Interface variants of a minibinder against a pyridoxamine 5'-phosphate oxidase N-terminal domain-containing protein

The surface covered by the binder is mostly helical, with small nonpolar side chains set among acidic ones and a short loop alongside. It belongs to a pyridoxamine 5'-phosphate oxidase N-terminal domain-containing protein from Actinomycetes, which the 93-residue minibinder meets with its first two helices. All structures here are predicted, and every binding outcome is inferred from them rather than measured.

Target sequence: MTPPPPRTVGQRRTDTLHRLDHDVDVWVATADAAGAPHLVPLSFLWDGETLLISTVATSPTARNLRAGGRVRLTAGPTRDVVLVEGSAELVDDLTAEVGDAFAVKTGFDPRELRDYAYFRIRPERIQAWREANELAGRDLMVGGAWRG

Starting binder sequence: GEAERVDEFFERARRFFPYMARRARDAAKAMGLGPDESREFVAEQLTKVARYMLSRARRRGLSPAGRRELRRRIKRELREEYGLTDEQLAEIR

Predicted starting complex, target first:
């Protein structure tokens, strides 16, 4: 059986936005100054432009993001890829509305815990593909701008 | 007292509904949903907010009577200000 035909760019964007709005967790990849990788799953909120994550302020993820800010994330199964590359900034002015939105979406409220930090990730590149016949055309966002 | 606590929980929900409704409308537009699908999507997001607010009230120790009153006020707000149907409101327990 051959894979289905590739999705159009518009279909992939719709599917990607649905994934980011619906899924609770992403895998988050960071690295320290020596290039040692770190990979953990974290809950997230998509607001239409950025991803908000939260983790213990002293965790390796939090330390790596404070030091360099570069991040890669992946959502969904490995045969239905959404891959995000971007930069992260510590959020020091979390509003009640954003905190509540995070808790509603993820089912967990870091504000009720101690020593959690929030980071906002701004995508610069987003890729999406399912089978190998979708590797061509996988770039949906380049330079922070949606293609198509 | 308890009445003041119910007021505080309700006011937090009431302030949050417009924020979440706007986010839901923006997401629906980005996904290219038609008018009926957009309204249904927004209603779904608002019922998730309602359930979250009621669960939060329970975790914070609001009595069963207080939670019943809070639920009633939330459902009224969603019906009157956001046009949710009785079927949609039945999802809020």
């Amino acid at each position: 059986m051959t894979p289905p035909p590739p999705r159009t760019v518009g279909q992939r964007r719709t599917d990607t936005l649905h994934r980011l709005d619906h899924d609770v967790d992403v895998w988050v990849a960071t690295a320290d100054a020596a290039g040692a990788p770190h990979l953990v799953p974290l809950s997230f909120l998509w607001d239409g432009e950025t991803l908000l994550i939260s983790t213990v302020a002293t965790s390796p993820t939090a330390r790596n993001l404070r030091a360099g800010g570069r991040v890669r994330l992946t959502a969904g199964p490995t045969r239905d890829v959404v891959l995000v590359e971007g930069s992260a900034e510590l959020v020091d002015d979390l509003t009640a509305e954003v905190g509540d939105a995070f808790a509603v979406k993820t089912g967990f409220d870091p504000r009720e815990l101690r020593d959690y930090a929030y980071f906002r990730i701004r995508p610069e590149r987003i890729q999406a593909w399912r089978e190998a016949n979708e590797l061509a055309g996988r770039d949906l966002m380049v330079g922070g701008a949606w293609r198509g | 007292g308890e009445a003041e606590r119910v007021d505080e929980f309700f006011e937090r929900a009431r302030r949050f509904f417009p924020y979440m409704a706007r986010r839901a409308r923006d997401a629906a537009k980005a996904m290219g949903l038609g008018p009926d699908e957009s309204r249904e999507f927004v209603a779904e997001q608002l019922t998730k907010v309602a359930r979250y607010m009621l669960s939060r009230a329970r975790r914070r120790g609001l009595s069963p009577a207080g939670r019943r009153e809070l639920r009633r006020r939330i459902k009224r707000e969603l019906r009157e200000e956001y046009g949710l149907t009785d079927e949609q409101l039945a999802e809020i327990r």

At the start, binder residues Arg12, Phe16, Tyr19, Met20, Val49 and Tyr52 gather around the target helix spanning Glu97 to Val104. Binder Arg23 meets the target loop from Leu45 to Asp47, binder Met31 lies against target Leu17 and His18, and binder Arg59 pairs with target Glu112. Each trial is compared with the working design, the best variant up to that point.

Trial 1 makes Arg23→Tyr in the binder's first helix and is predicted to be severely damaging. The arginine lies along target Leu45 and Asp47 and hydrogen-bonds to the backbone of Trp46, whereas the variant cannot be placed reliably. A rigid ring probably cannot reproduce the reach and hydrogen-bonding geometry of arginine.

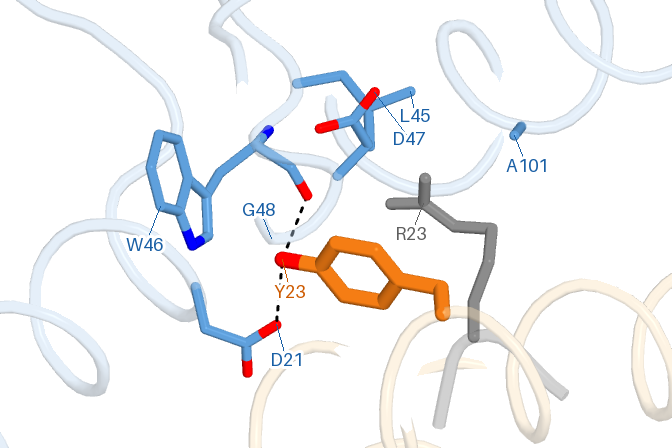
Arg23→Tyr, with the old side chain in gray, the new one in orange and target residues, including Leu45, Trp46 and Asp47, in blue. Dashes in these pictures mark polar contacts in a single prediction; the description keeps to bonds found in a majority of the models.

Trial 2, Tyr52→Phe in the second helix, is predicted to be tolerated, with little change either way. Removing the hydroxyl removes a hydrogen bond to target Asp100, and packing on that residue also goes, but the ring stays against Ala103 and Val104. Binder Arg56 gains a possibly compensating salt bridge to Asp100, while approaching the like charge of target Arg111. The working design keeps tyrosine.

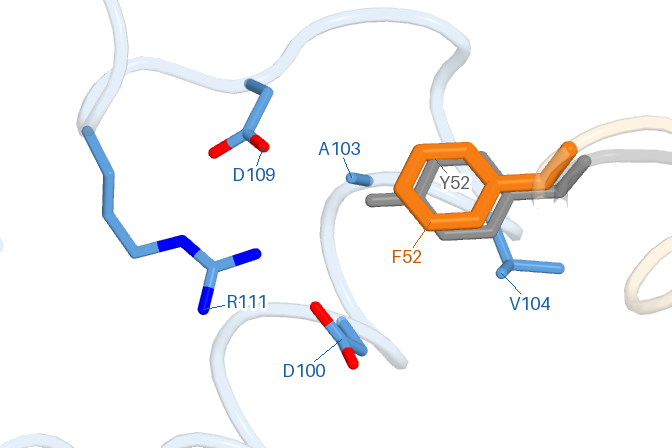
Tyr52→Phe beside target Asp100, Ala103, Val104 and Arg111.

Trial 3 combines Arg12→Lys in the first helix with Phe41→Ile in the second, and greatly underperforms in silico. Beforehand, Arg12 forms a salt bridge with target Asp100 and Phe41 grazes target Asp21; afterwards, no dependable binding mode emerges. Lysine keeps the charge but has less reach, and isoleucine removes a ring, so either could be responsible.

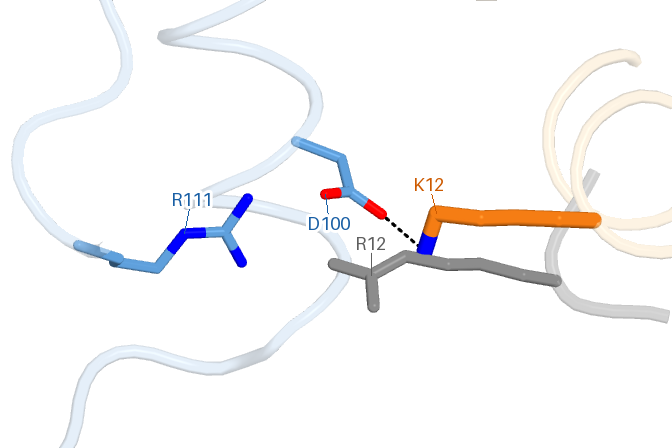
Arg12→Lys with target Asp100 and Arg111.

With Met53→His in the second helix, trial 4 is expected to give a weaker binder. The methionine only brushes target Asp100, and the variant's placement is uncertain. So slight a contact does not explain the loss.

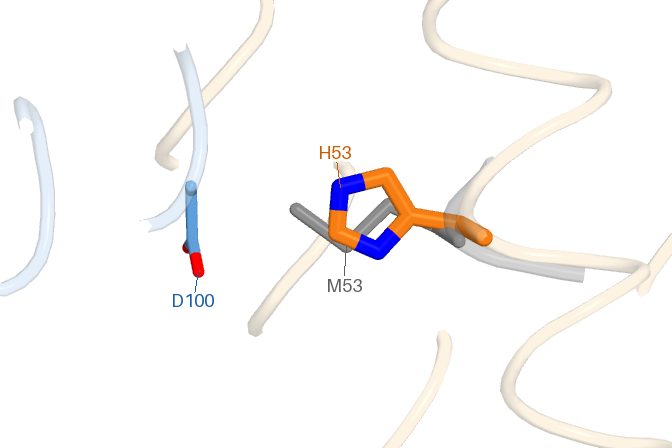
Met53→His next to target Asp100.

In trial 5, Arg23→Ile underperforms in silico. The complex is no longer well defined. Isoleucine is short and branched, with no side-chain donor for the backbone of target Trp46, which suggests, as tyrosine does, that nonpolar bulk is not enough at this loop.

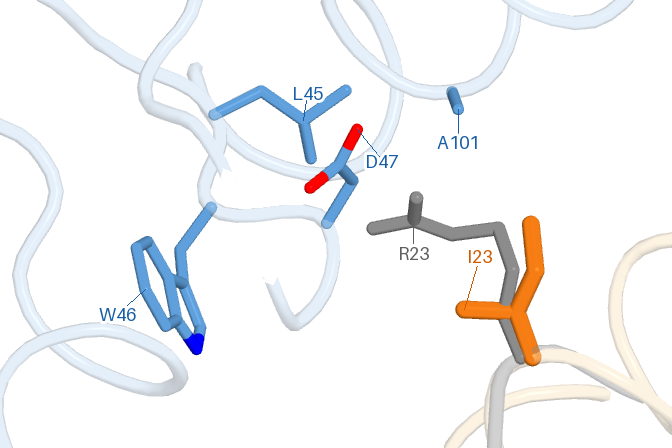
Arg23→Ile, laid onto the earlier design's pose, with target Leu45, Trp46 and Asp47.

Trial 6 introduces Phe41→Tyr, which is predicted to be highly advantageous. Where phenylalanine scarcely reaches target Asp21, tyrosine forms a hydrogen bond with it. The hydroxyl is the only chemical difference, and it plausibly anchors this part of the interface by giving the carboxylate a donor. Tyr41 enters the working design.

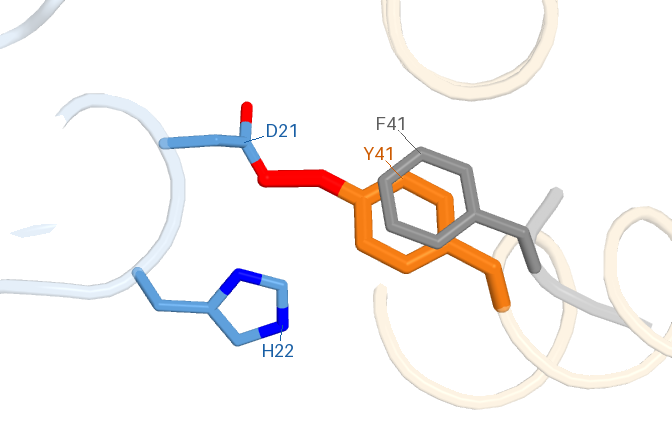
Phe41→Tyr with target Asp21 and His22.

Trial 7, Tyr19→Arg in the first helix, is expected to yield a much weaker binder. The tyrosine rests on target Glu97, and the arginine variant finds no convincing position on the target. Although a positive charge might seem to suit a glutamate, the packing surface of the ring appears to matter more.

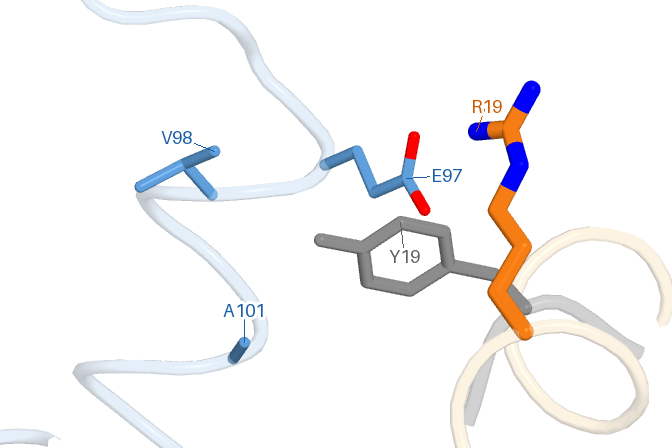
Tyr19→Arg near target Glu97, Val98 and Ala101.

In trial 8, Lys48→Tyr in the second helix is predicted to be very damaging. Lysine makes only glancing contact with target Val104, and with tyrosine the binding mode is unresolved. A bulky ring may crowd the edge of the interface, but the contacts do not establish a cause.

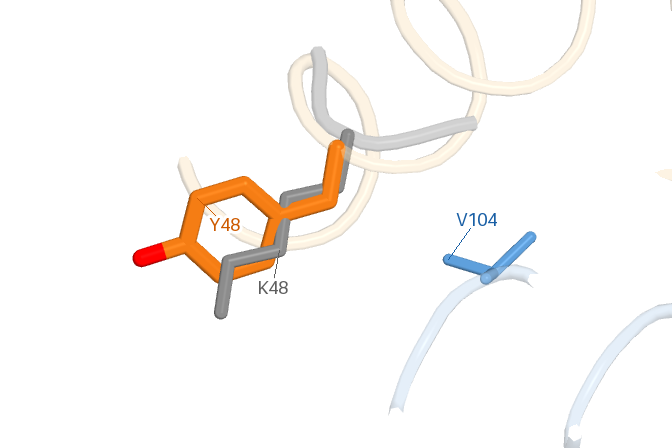
Lys48→Tyr beside target Val104.

Trial 9 pairs Ala27→Gly in the first helix with Val49→Phe in the second, and underperforms in silico by a wide margin. Ala27 lightly touches target Asp21 and Val49 sits against target Val104, while the double mutant has no trustworthy placement. Glycine could loosen the helix and phenylalanine could overfill the space, and the two effects cannot be separated.

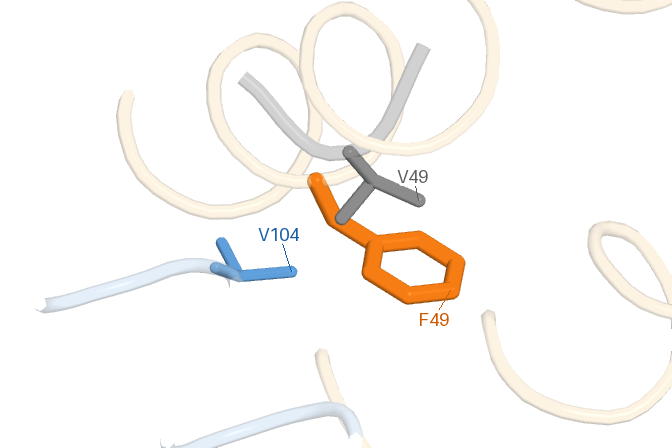
Val49→Phe with target Val104.

Trial 10 makes Asp7→Glu and Phe16→Leu, both in the first helix, and outperforms the working design in silico. Position 7 has no persistent target contact with either side chain. Phe16 spans target Glu97, Asp100, Ala101 and Val104, whereas leucine keeps only Asp100, and binder Met20 now reaches Val104. The smaller residue may let its neighbours settle, although this trial alone cannot assign the credit. Both mutations are carried forward.

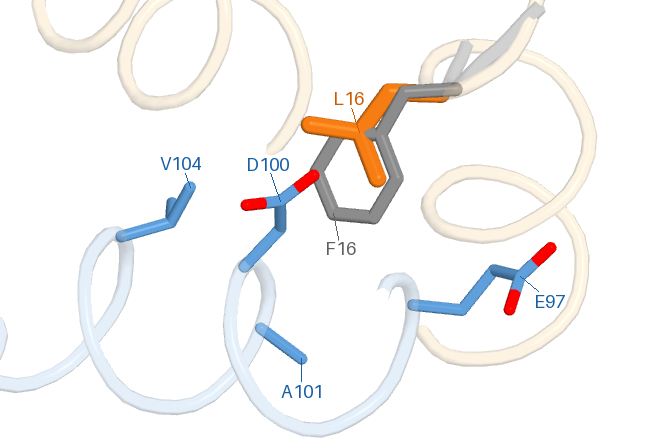
Phe16→Leu with target Glu97, Asp100, Ala101 and Val104.

Leu16→Phe and Tyr52→Val together, in trial 11, are expected to produce a far weaker binder. In the working design, Leu16 touches target Asp100, and Tyr52 hydrogen-bonds to target Asp100 and Arg111 while covering Ala103 and Val104. The variant cannot be positioned with confidence. Valine is probably too short to replace the ring, though position 16 may contribute.

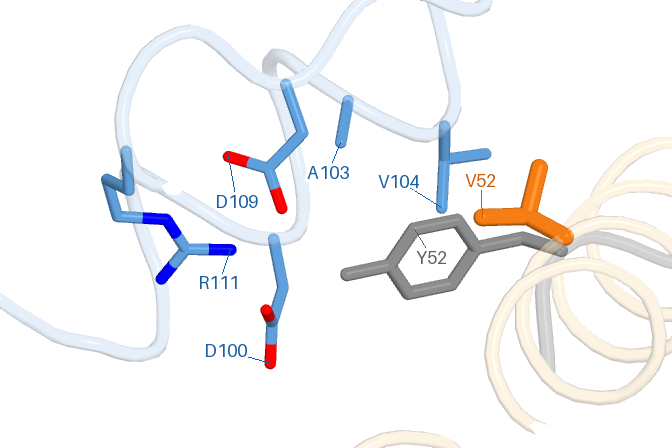
Tyr52→Val with target Asp100, Ala103, Val104 and Arg111.

Trial 12 makes Leu16→Phe alone, and it is predicted to be damaging. The ring regains target Glu97, Ala101 and Val104, and binder Tyr52 adds a hydrogen bond to target Asp109, but binder Met20 loses Val104. Broader contact thus need not mean a better fit. Because Glu7 is retained, the result points to leucine as the source of the gain in trial 10, and the larger loss in trial 11 implicates Val52.

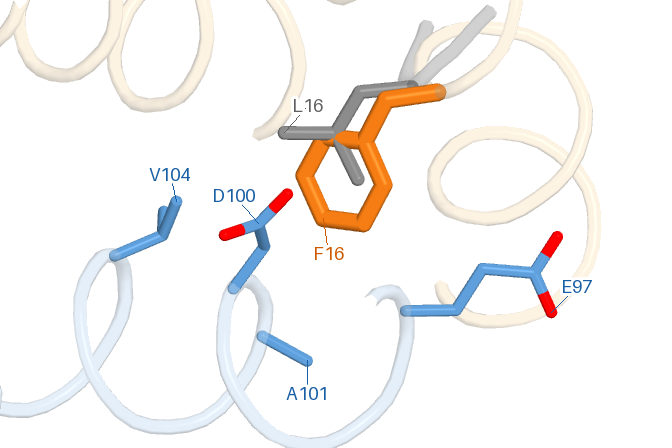
Leu16→Phe beside target Glu97, Asp100, Ala101 and Val104.

In trial 13, Tyr52→Arg underperforms heavily in silico. The tyrosine's packing and hydrogen bonds give way to a poorly defined complex. Arginine could in principle pair with target Asp100, but the tolerance of phenylalanine suggests that the main requirement is an aromatic ring over target Ala103 and Val104.

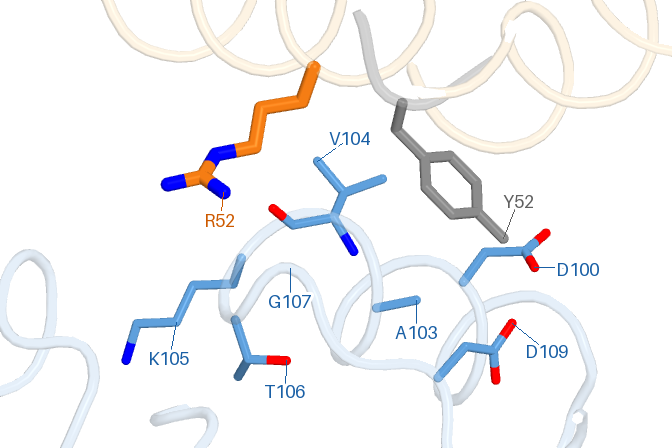
Tyr52→Arg with target residues including Asp100, Ala103, Val104 and Asp109.

Trial 14 combines Leu16→His and Tyr19→His, a pair predicted to be severely damaging. The original side chains lie against target Asp100 and Glu97, respectively, and no reliable arrangement is found for the variant. Polar, largely uncharged histidines may pack poorly here, but neither can be blamed individually.

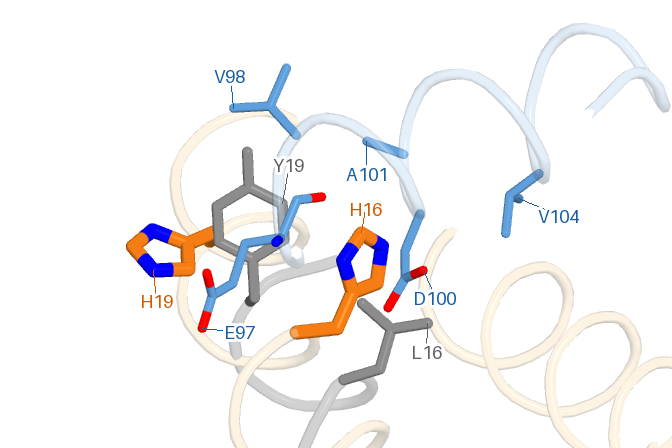
Leu16→His and Tyr19→His with target Glu97, Val98, Asp100, Ala101 and Val104.

With Val49→Ala, trial 15 is expected to give a stronger binder. Packing between position 49 and target Val104 dwindles to a light touch, while binder Tyr19 gains contact with target Val98 and Ala101. Less bulk may allow the target helix to sit more comfortably, a reading consistent with the loss in the variant containing Phe49. Ala49 joins the working design.

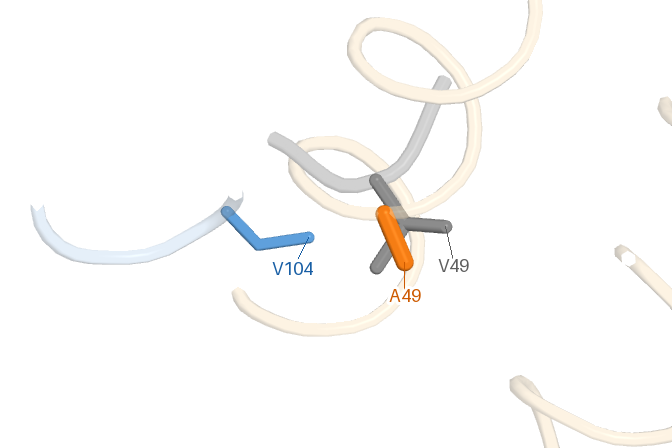
Val49→Ala next to target Val104.

Trial 16 applies Leu16→Phe to this background and outperforms the working design in silico. The ring again extends from target Asp100 to Glu97, Ala101 and Val104, and binder Met31 and Tyr41 now press against target Asp21. Binder Tyr19 gives up its new contacts, and Met20 leaves Val104. Only position 49 distinguishes this variant from that of trial 12, so alanine there probably makes room for the ring around target Val104. Phe16 is adopted.

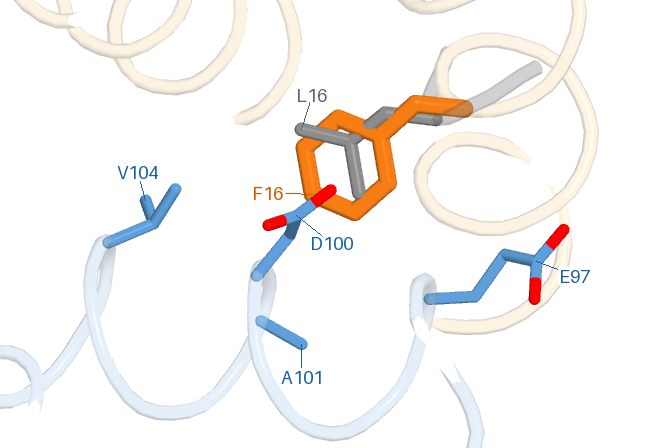
Leu16→Phe shown with target Glu97, Asp100, Ala101 and Val104.

Trial 17 joins Met31→Tyr in the first helix with Lys48→Val, and the variant is expected to be a weaker binder. Tyr31 keeps the methionine's contacts with target Leu17, His18 and Asp21, adds His22 and hydrogen-bonds to Asp21. Binder Tyr41 loses Asp21 and bonds to His22 instead. Binder Met20 also loses target Ala101, Tyr19 gains target Val98, and position 48 still only skims target Val104. Competition between the tyrosines for Asp21 is a plausible cause, although an effect of Val48 is not excluded.

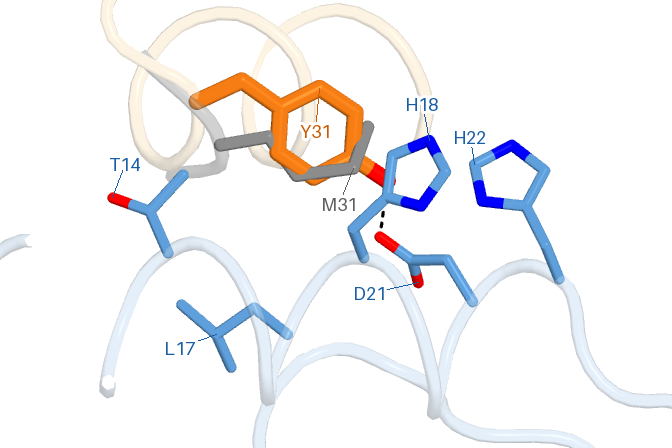
Met31→Tyr with target Leu17, His18, Asp21 and His22.

In trial 18, Arg23→Phe is predicted to be strongly damaging. The ring keeps contact with target Leu45 and adds Asp47, but the hydrogen bond to the Trp46 backbone disappears, and binder Tyr41 no longer packs against target Asp21. Together with the tyrosine and isoleucine variants, this suggests that packing on the loop cannot replace the bond made by arginine.

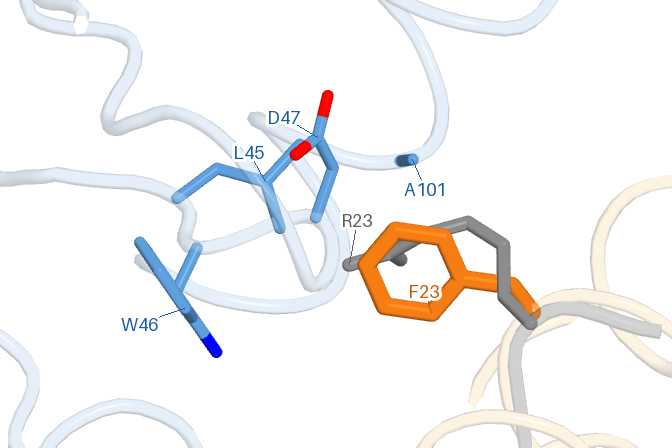
Arg23→Phe with target Leu45, Trp46 and Asp47.

The best design overall is that of trial 16, which differs from the start by Asp7→Glu, Phe41→Tyr and Val49→Ala. It far outperforms the starting design in silico, and its interface is predicted with confidence.

Final binder sequence: GEAERVEEFFERARRFFPYMARRARDAAKAMGLGPDESREYVAEQLTKAARYMLSRARRRGLSPAGRRELRRRIKRELREEYGLTDEQLAEIR

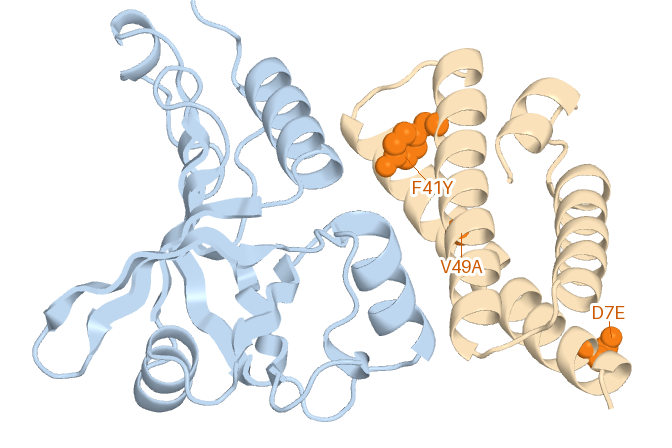
The whole final complex, with the target in pale blue, the binder in pale orange and side chains that differ from the start as orange spheres.

The predictions favor a binder that covers the target helix from Glu97 to Val104 with aromatic rings at positions 19 and 52 and a hydrophobic side chain at 16. Sizes at 16 and 49 are best chosen together: leucine is preferred with Val49, but phenylalanine with Ala49 does better still. Around this core, they favor arginine at 23 for the backbone of target Trp46 and tyrosine at 41 for target Asp21. Binder Met20, Met31 and Met53 supply flexible packing, and Arg12 and Arg59 form salt bridges with target Asp100 and Glu112, although of these only Met53 is varied alone. The predictions argue against replacing Arg23 with a ring or a branched side chain, exchanging the rings at 19 or 52 for arginine merely because the surface is acidic, and placing tyrosine at 48 or histidine at 53. More tentatively, they disfavor bulk at 49 and a second donor competing for target Asp21.